Scientist: How does a small binder grip a site that mixes aromatic and aliphatic side chains with arginines and lysines, each wanting a different partner? The target is an Actinomycetes DUF6194 domain-containing protein.

Target: MKADQVRTYIVERFPDLMVAENFGDIFFIYDPHGDLPPKRQMPFATIVVGDTYDSTSALATDGAFRLNIGLTKDTYLSLFGPVPTIRDENGVYATDYDYTVRDQLMPHPIYAGQHWACVVAPGVETFEALTPLLAEAYGFAARKDANWRARGRSGATGDNSGAVDGDPESR

Starting minibinder: MIVVYNEKFPLDEIFYFQFNSLLEEKKVEIDDELLEEILKKAPKVIFDIDYDDDEEFDDKMEELFDEFEEMVKEYEKKQ

Predicted complex (target, then binder):
């Protein structure tokens, strides 16, 4: 799969998204009313194309990207078992996983403790097998939004329209 | 190689967008002092949140971003 094919699949299958881009990276955010304040603009899935944020997967090679997915606790535990507990000096989990391996679903090198999973450069068969996980991550984000609004913390307060483009600020 | 969090973007791929969105809303450019304060606080909070507990998640994210807003206000006073 190419990153653009994964992006196209996600935006065609899941409604009510803010799709933000920053340094070529893509953030998929559930935003059913286009009104999320910054503090609620957490993605349920991301596509990372380079080593801008971390170098754990060595993505600087042509065509390499990492798809990251925010799973529920139960799904994470059924796939991988207990979350890792030991981080190195860079905040990366010390595990037996090689985070540079392509086409392998694995715990996220930094966010496995929050039940994130990832795959570097998935092939077609691997991507098809993980599409239920994308649907779950989307449904999880929708549940969080509904519960947040039910507690009276609606984004309709007008502090942020939620239409903020993910366009990065250059330094 | 970028160490832990990109020195240009103090939060990682999951939280960078939210923080950058806040800075754009406030029309603030980050400097090294503000960046250093954020790097001391954000990872500790982010790594300790139970994402499956919706009430805890909402409360801790609200508190974290309230602290970010206060740090930005303090920074603006120095301008």
């Amino acid at each position: 799969m190419k990153a653009d094919q994964v992006r196209t699949y996600i935006v065609e299958r899941f409604p009510d998204l803010m799709v933000a881009e920053n340094f070529g990276d893509i953030f998929f955010i559930y935003d059913p009313h286009g009104d999320l304040p910054p503090k609620r603009q957490m993605p349920f899935a991301t596509i990372v194309v380079g080593d801008t944020y971390d170098s754990t997967s060595a993505l600087a090679t042509d065509g390499a990207f990492r798809l990251n997915i925010g799973l529920t606790k139960d799904t994470y535990l059924s796939l991988f078992g207990p979350v890792p507990t030991i981080r190195d000096e860079n905040g990366v989990y010390a595990t037996d996983y090689d985070y540079t391996v392509r086409d392998q679903l694995m715990p996220h090198p930094i966010y496995a403790g929050q039940h994130w999973a990832c795959v570097v450069a998935p092939g077609v068969e691997t991507f098809e097998a993980l599409t239920p996980l994308l649907a779950e991550a989307y449904g999880f984000a929708a549940r969080k939004d509904a519960n947040w609004r039910a507690r009276g913390r609606s984004g309709a307060t007008g502090d942020n329209s939620g239409a903020v483009d993910g366009d990065p600020e250059s330094r | 190689m970028i160490v832990v969090y990109n020195e240009k973007f103090p939060l990682d791929e999951i939280f960078y967008f939210q923080f950058n969105s806040l800075l754009e809303e406030k029309k603030v450019e980050i400097d090294d002092e503000l960046l250093e304060e954020i790097l001391k606080k954000a990872p500790k909070v982010i790594f300790d949140i139970d994402y499956d507990d919706d009430e805890e998640f909402d409360d801790k994210m609200e508190e974290l971003f309230d602290e970010f807003e206060e740090m930005v206000k303090e920074y603006e006073k120095k301008q």

Colleague: It has to cover nonpolar surface while satisfying the polar groups it buries. All the structures and binding outcomes here are computed, not measured.

Scientist: Take I49D. Binder Ile49 sits in a loop and only grazes target Gln114.

Colleague: The calculation favors it, making it the running best. The pose shifts, and Asp49 forms a salt bridge with target Arg87 and a hydrogen bond with Tyr93. A carboxylate probably suits these polar partners better than a hydrocarbon does.

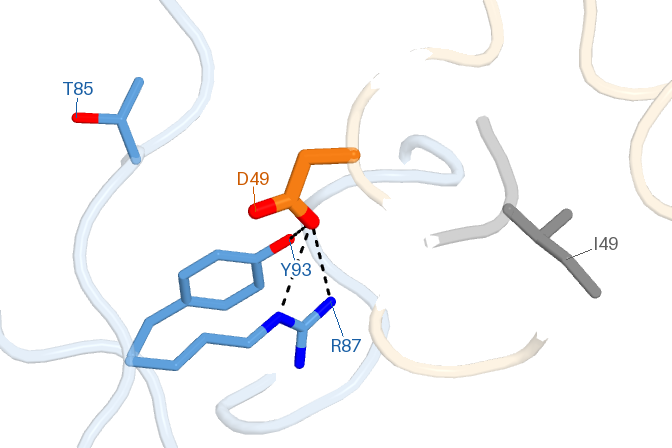
I49D near target Thr85, Arg87 and Tyr93, with the old binder overlaid on the new pose, the old side chain gray, the new one orange and target residues blue. Only one of the repeated predictions is pictured each time, with dashes for its possible hydrogen bonds; the discussion ignores those that don't recur across predictions.

Scientist: What about S21A? Binder Ser21, in the first helix, touches target Pro38 and hydrogen-bonds to Gln41.

Colleague: Predicted binding is about the same, so the running best stays. Ala21 keeps the Pro38 contact without the hydrogen bond, suggesting that the hydroxyl is dispensable.

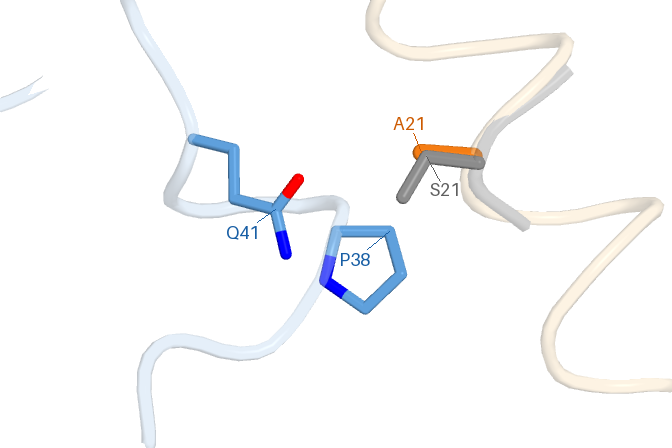
S21A beside target Pro38 and Gln41.

Scientist: And V3L/D12G/F17Y? Binder Val3 brushes target Tyr53, loop residue Asp12 hydrogen-bonds to Tyr111, and Phe17 in the first helix rests on Ala20, Phe27 and Ile29.

Colleague: This mutant is predicted to strengthen binding and becomes the running best. Leu3 has no lasting contact, while Gly12 and its neighbor Leu11 bond to target Tyr111 through their backbones. Tyr17 keeps the nonpolar packing and adds a hydrogen bond to target Gln41. Either a closer backbone fit or the new hydroxyl could be responsible.

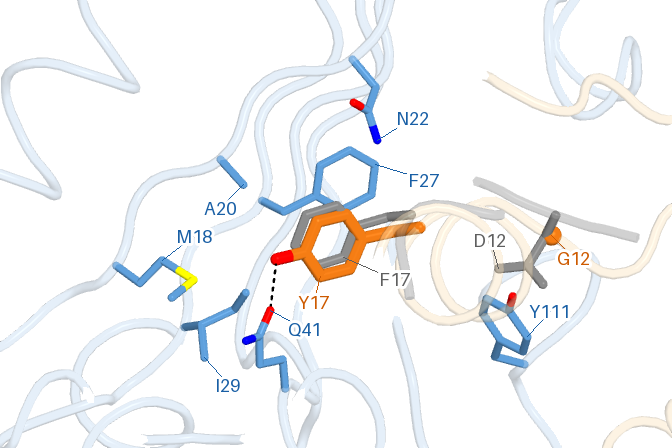
F17Y and D12G with target Ala20, Phe27, Ile29, Gln41 and Tyr111.

Scientist: How does G12F/F15V/Q18F fare? The backbones of binder Gly12 and Phe15 bond to target Tyr111, and Gln18, in the first helix, bonds to the backbone of target Pro38 and Lys39.

Colleague: It is disfavored by the calculation and dropped. Val15 keeps its bond, but Phe12 and Phe18 trade hydrogen bonds for packing, against target Ile110 and Tyr111 and against Lys39, Gln41 and Met42, respectively. The added bulk apparently cannot repay the lost polar contacts.

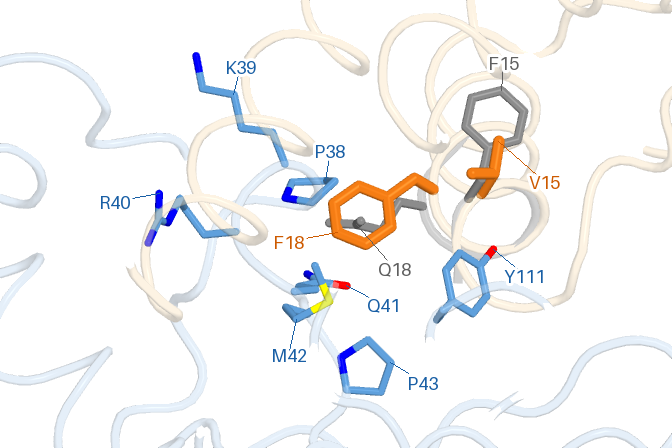
Q18F and F15V with target Pro38, Lys39, Gln41, Met42 and Tyr111.

Scientist: Consider E13Y/Y16M/I46F. Binder Glu13, in the first helix, pairs with target Arg66 and hydrogen-bonds to Thr46, Asn68 and His108, though like-charged Asp54 is close. Binder Tyr16 lies on target Tyr53. Ile46, in the second helix, touches target Tyr111 and bonds through its backbone to Arg87 and Gln114.

Colleague: Binding is predicted to weaken greatly, so none is kept. Met16 still touches target Tyr53, and Phe46 loses the Gln114 bond. Tyr13 packs against target Phe27, Val48 and Tyr53 but lacks the carboxylate's whole network, which is the likeliest cost.

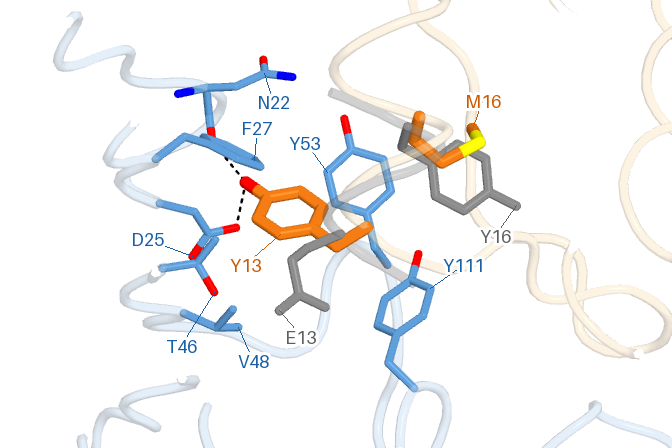
E13Y and Y16M with target Phe27, Thr46, Val48 and Tyr53.

Scientist: What does L11M do? Binder Leu11 holds target Tyr111 through its backbone.

Colleague: The calculation is indifferent, and Leu11 stays. Met11 makes the same bond, which presumably depends little on the side chain.

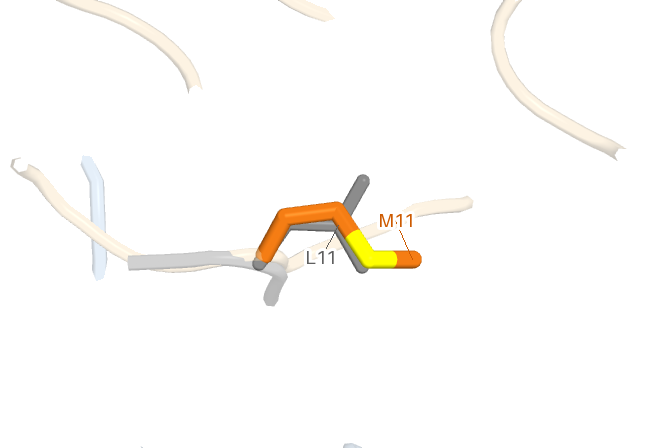
L11M, with no target residue near enough to be drawn.

Scientist: And P10K/I14S/D54E? Binder Pro10, in a loop, touches target Asp54, Asn90 and Ile110. Ile14, in the first helix, packs against target Met42, Pro43, Tyr111 and Trp116. The binder's own Asp54, in the third helix, contacts target Phe140 and the Lys73 backbone.

Colleague: Predicted binding hardly moves, and the running best stands. Lys10 adds a backbone bond to target Asn90, and Glu54 a hydrogen bond to His115. Ser14 loses target Met42 and Trp116 but keeps its backbone bond to Tyr111. Gains and losses may cancel.

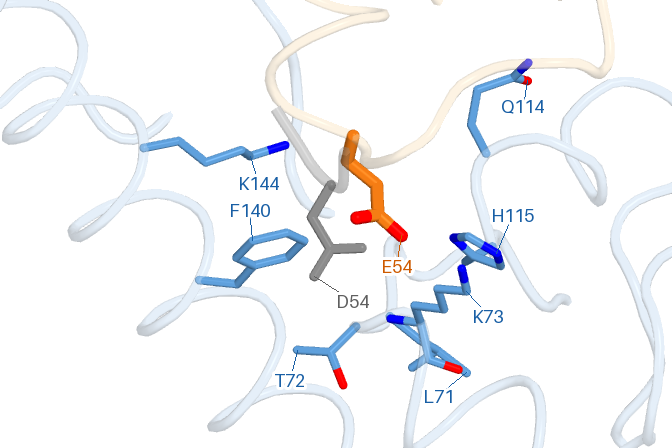
D54E with target Lys73, His115 and Phe140.

Scientist: What of V4I/Y17F/D49I? Binder Val4 skims target Thr52, Tyr17 bonds to Gln41, and Asp49 holds Arg87 and Tyr93.

Colleague: The calculation disfavors this mutant, so it is set aside. Ile4 makes no stable contact, Phe17 packs without a hydrogen bond, and Ile49 loses both partners. Since I49D helps on its own, reversing it probably explains at least part of the loss.

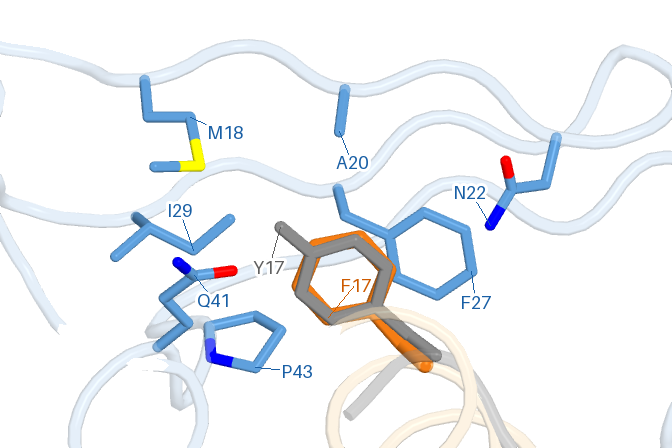
Y17F with target Ala20, Phe27, Ile29, Gln41 and Pro43.

Scientist: Take E25L/I46N/D58L. Binder Glu25 touches target Pro38, and Ile46 contacts Arg87, Tyr111 and Gln114. Binder Asp58, in the third helix, lies on target Met42 and pairs with Lys144.

Colleague: A large weakening of binding is predicted, and all three are discarded. Leu25 still touches target Pro38, but Asn46 loses its hold on the target, and Leu58 packs without the salt bridge. Either loss could matter.

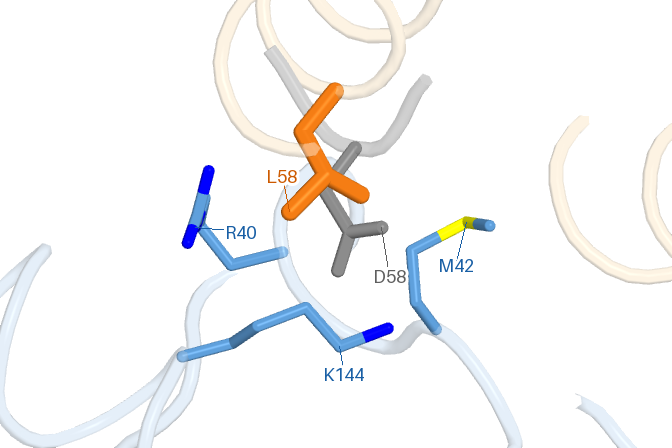
D58L with target Arg40, Met42 and Lys144.

Scientist: And G12V/Q18N/F65Y? Binder Gly12 bonds to target Tyr111, Gln18 to the Pro38 and Lys39 backbone, and Phe65, in the third helix, leans on Lys39.

Colleague: It is strongly disfavored by the calculation and left behind. Val12 keeps its backbone bond and Tyr65 adds contact with target Pro38, but the shorter Asn18 bonds only to Pro38. Binder Glu13 also loses its bonds to target Thr46 and His108, perhaps because a side chain at position 12 displaces it.

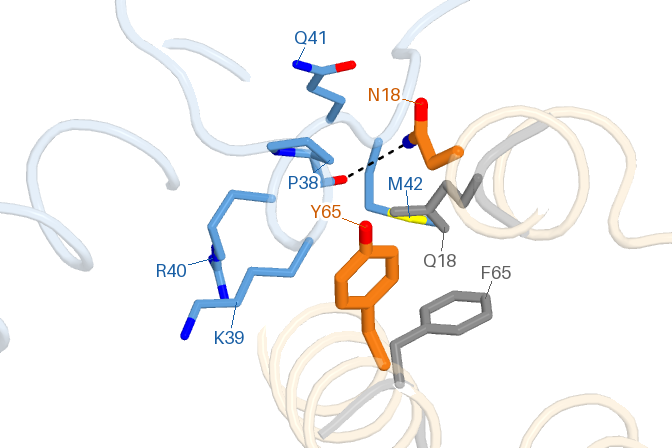
Q18N and F65Y with target Pro38, Lys39 and Gln41.

Scientist: What happens with E13W/S21L/M61V? Binder Glu13 has its polar network around target Arg66, Ser21 touches Pro38, and Met61, in the third helix, touches Met42.

Colleague: The mutant is predicted to weaken binding sharply and is not kept. Leu21 and Val61 retain those contacts. Trp13 packs widely, including against target Phe27, Tyr53 and Trp116, but the salt bridge and hydrogen bonds vanish. Aromatic surface seems a poor replacement for that charge.

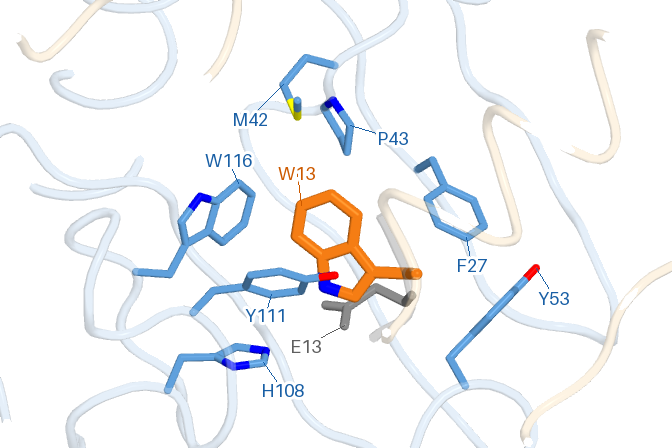
E13W among target Phe27, Tyr53, His108, Tyr111 and Trp116.

Scientist: Consider Y16W/Y17L/K26N. Binder Tyr16 lies on target Tyr53, Tyr17 covers Ala20, Phe27 and Ile29 while bonding to Gln41, and Lys26 has no regular partner.

Colleague: The calculation sees little difference, leaving the running best in place. Trp16 stays on target Tyr53, Asn26 finds no partner either, and Leu17 packs against target Phe27, Ile29 and Pro43. Position 17 may need nonpolar bulk more than a ring or hydroxyl.

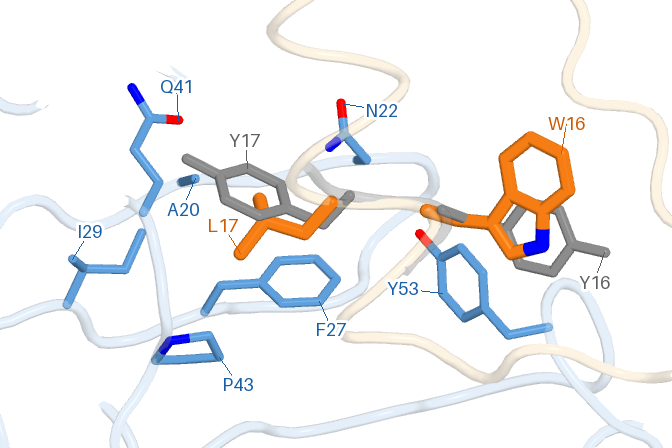
Y17L and Y16W with target Phe27, Ile29, Pro43 and Tyr53.

Scientist: How about P10R/E13I/D66H? Binder Pro10 touches target Asp54, Asn90 and Ile110, Glu13 pairs with Arg66, and binder Asp66, in the third helix, pairs with target Lys39.

Colleague: The calculation disfavors it heavily, so it goes no further. Arg10 gains hydrogen bonds to target Ser55 and Asn90, but Ile13 offers only packing and His66 scarcely reaches Lys39. Both salt bridges go. Glu13 is the stronger suspect, as every mutant lacking it fares badly, though none isolates it.

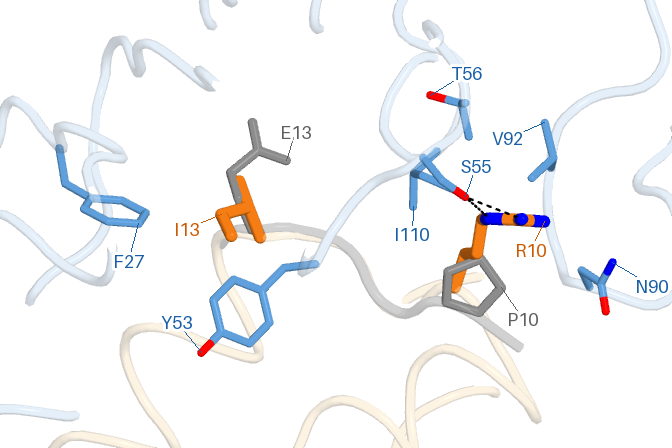
E13I and P10R with target Phe27, Tyr53, Ser55, Asn90 and Ile110.

Scientist: And G12A/Q18R/E55K? Binder Gly12 bonds to target Tyr111, and Gln18 to the Pro38 and Lys39 backbone. Binder Glu55, in the third helix, bonds to target Asn147 and pairs with Arg151.

Colleague: Predicted binding is much weaker, and the running best holds. Arg18 keeps those backbone bonds and adds one to target Gln41, but Lys55 puts a positive charge beside target Arg151. Binder positions 12, 13 and 14 also lose their backbone bonds to target Tyr111. Repulsion and a disturbed backbone fit are both plausible causes.

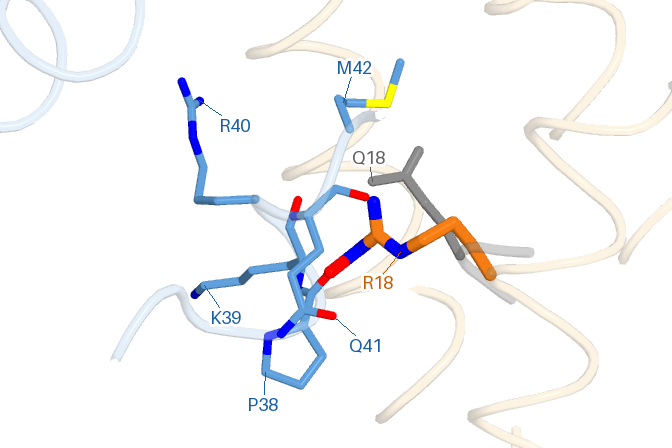
Q18R with target Pro38, Lys39, Arg40 and Gln41.

Scientist: What about D66E? Binder Asp66 forms a salt bridge with target Lys39.

Colleague: No real change in binding is predicted, so Asp66 remains. Glu66 keeps the bridge, presumably because the flexible lysine accommodates either length.

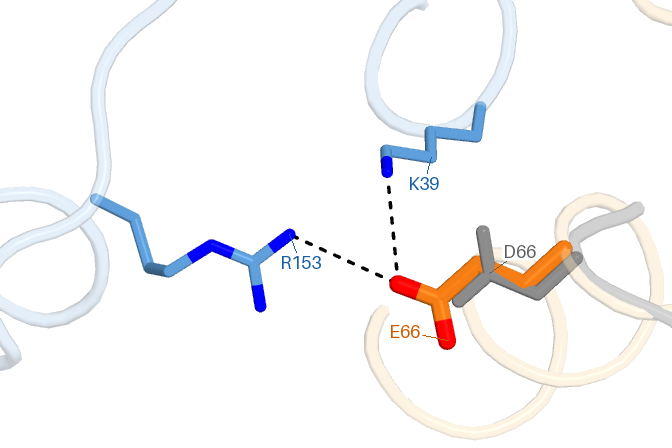
D66E with target Lys39 and Arg153.

Scientist: And I14N/D50S/D52K? Binder Ile14 packs against target Met42, Pro43, Tyr111 and Trp116. In the loop, binder Asp50 has no steady partner and Asp52 just brushes target Lys73.

Colleague: This mutant is favored by the calculation and becomes the running best. Asn14 keeps all those partners except Met42, along with the backbone bond to Tyr111. Neither Ser50 nor Lys52 engages the target. Elsewhere, binder Glu62 regains a salt bridge with target Lys39, but the contacts do not clearly explain the gain.

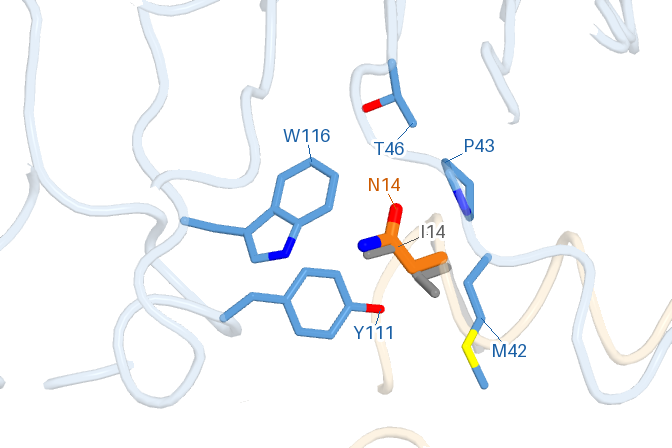
I14N with target Met42, Pro43, Tyr111 and Trp116.

Scientist: Which design is best overall?

Colleague: That one, carrying V3L/D12G/I14N/F17Y/I49D/D50S/D52K. It is predicted to bind far more strongly than the start, with a confidently modelled interface.

Final design: MILVYNEKFPLGENFYYQFNSLLEEKKVEIDDELLEEILKKAPKVIFDDSYKDDEEFDDKMEELFDEFEEMVKEYEKKQ

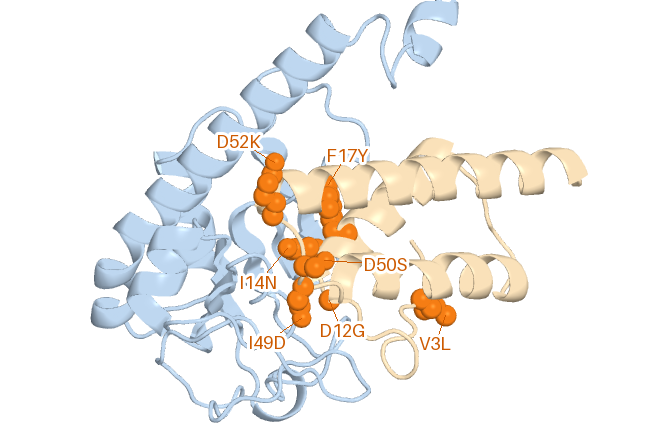
The final complex, with the target pale blue, the binder pale orange and side chains that differ from the start as orange spheres.

Scientist: So what does this target want from a binder?

Colleague: The predictions favor carboxylates facing its basic groups: binder Glu13 at target Arg66 and its polar neighbors, Asp49 at Arg87 and Tyr93, and third-helix acids such as Glu55, Asp58 and Asp66 at Arg151, Lys144 and Lys39. Of these, only Asp49 has its benefit shown in isolation.

They also favor backbone bonds from binder positions 11 to 15 to target Tyr111, with glycine at 12, and Gln18 reaching the target's Pro38 and Lys39 backbone. Substitutions away from Gly12 and Gln18 always come together, so their roles remain entangled. Binder position 17 suits a bulky, largely nonpolar side chain over target Phe27 and Ile29, and Ile46 appears worth keeping against Tyr111, while position 14 accepts small polar residues.

The predictions argue against replacing paired acids with hydrophobic side chains, placing positive charge near target Arg151, and giving up hydrogen bonds merely to add packing.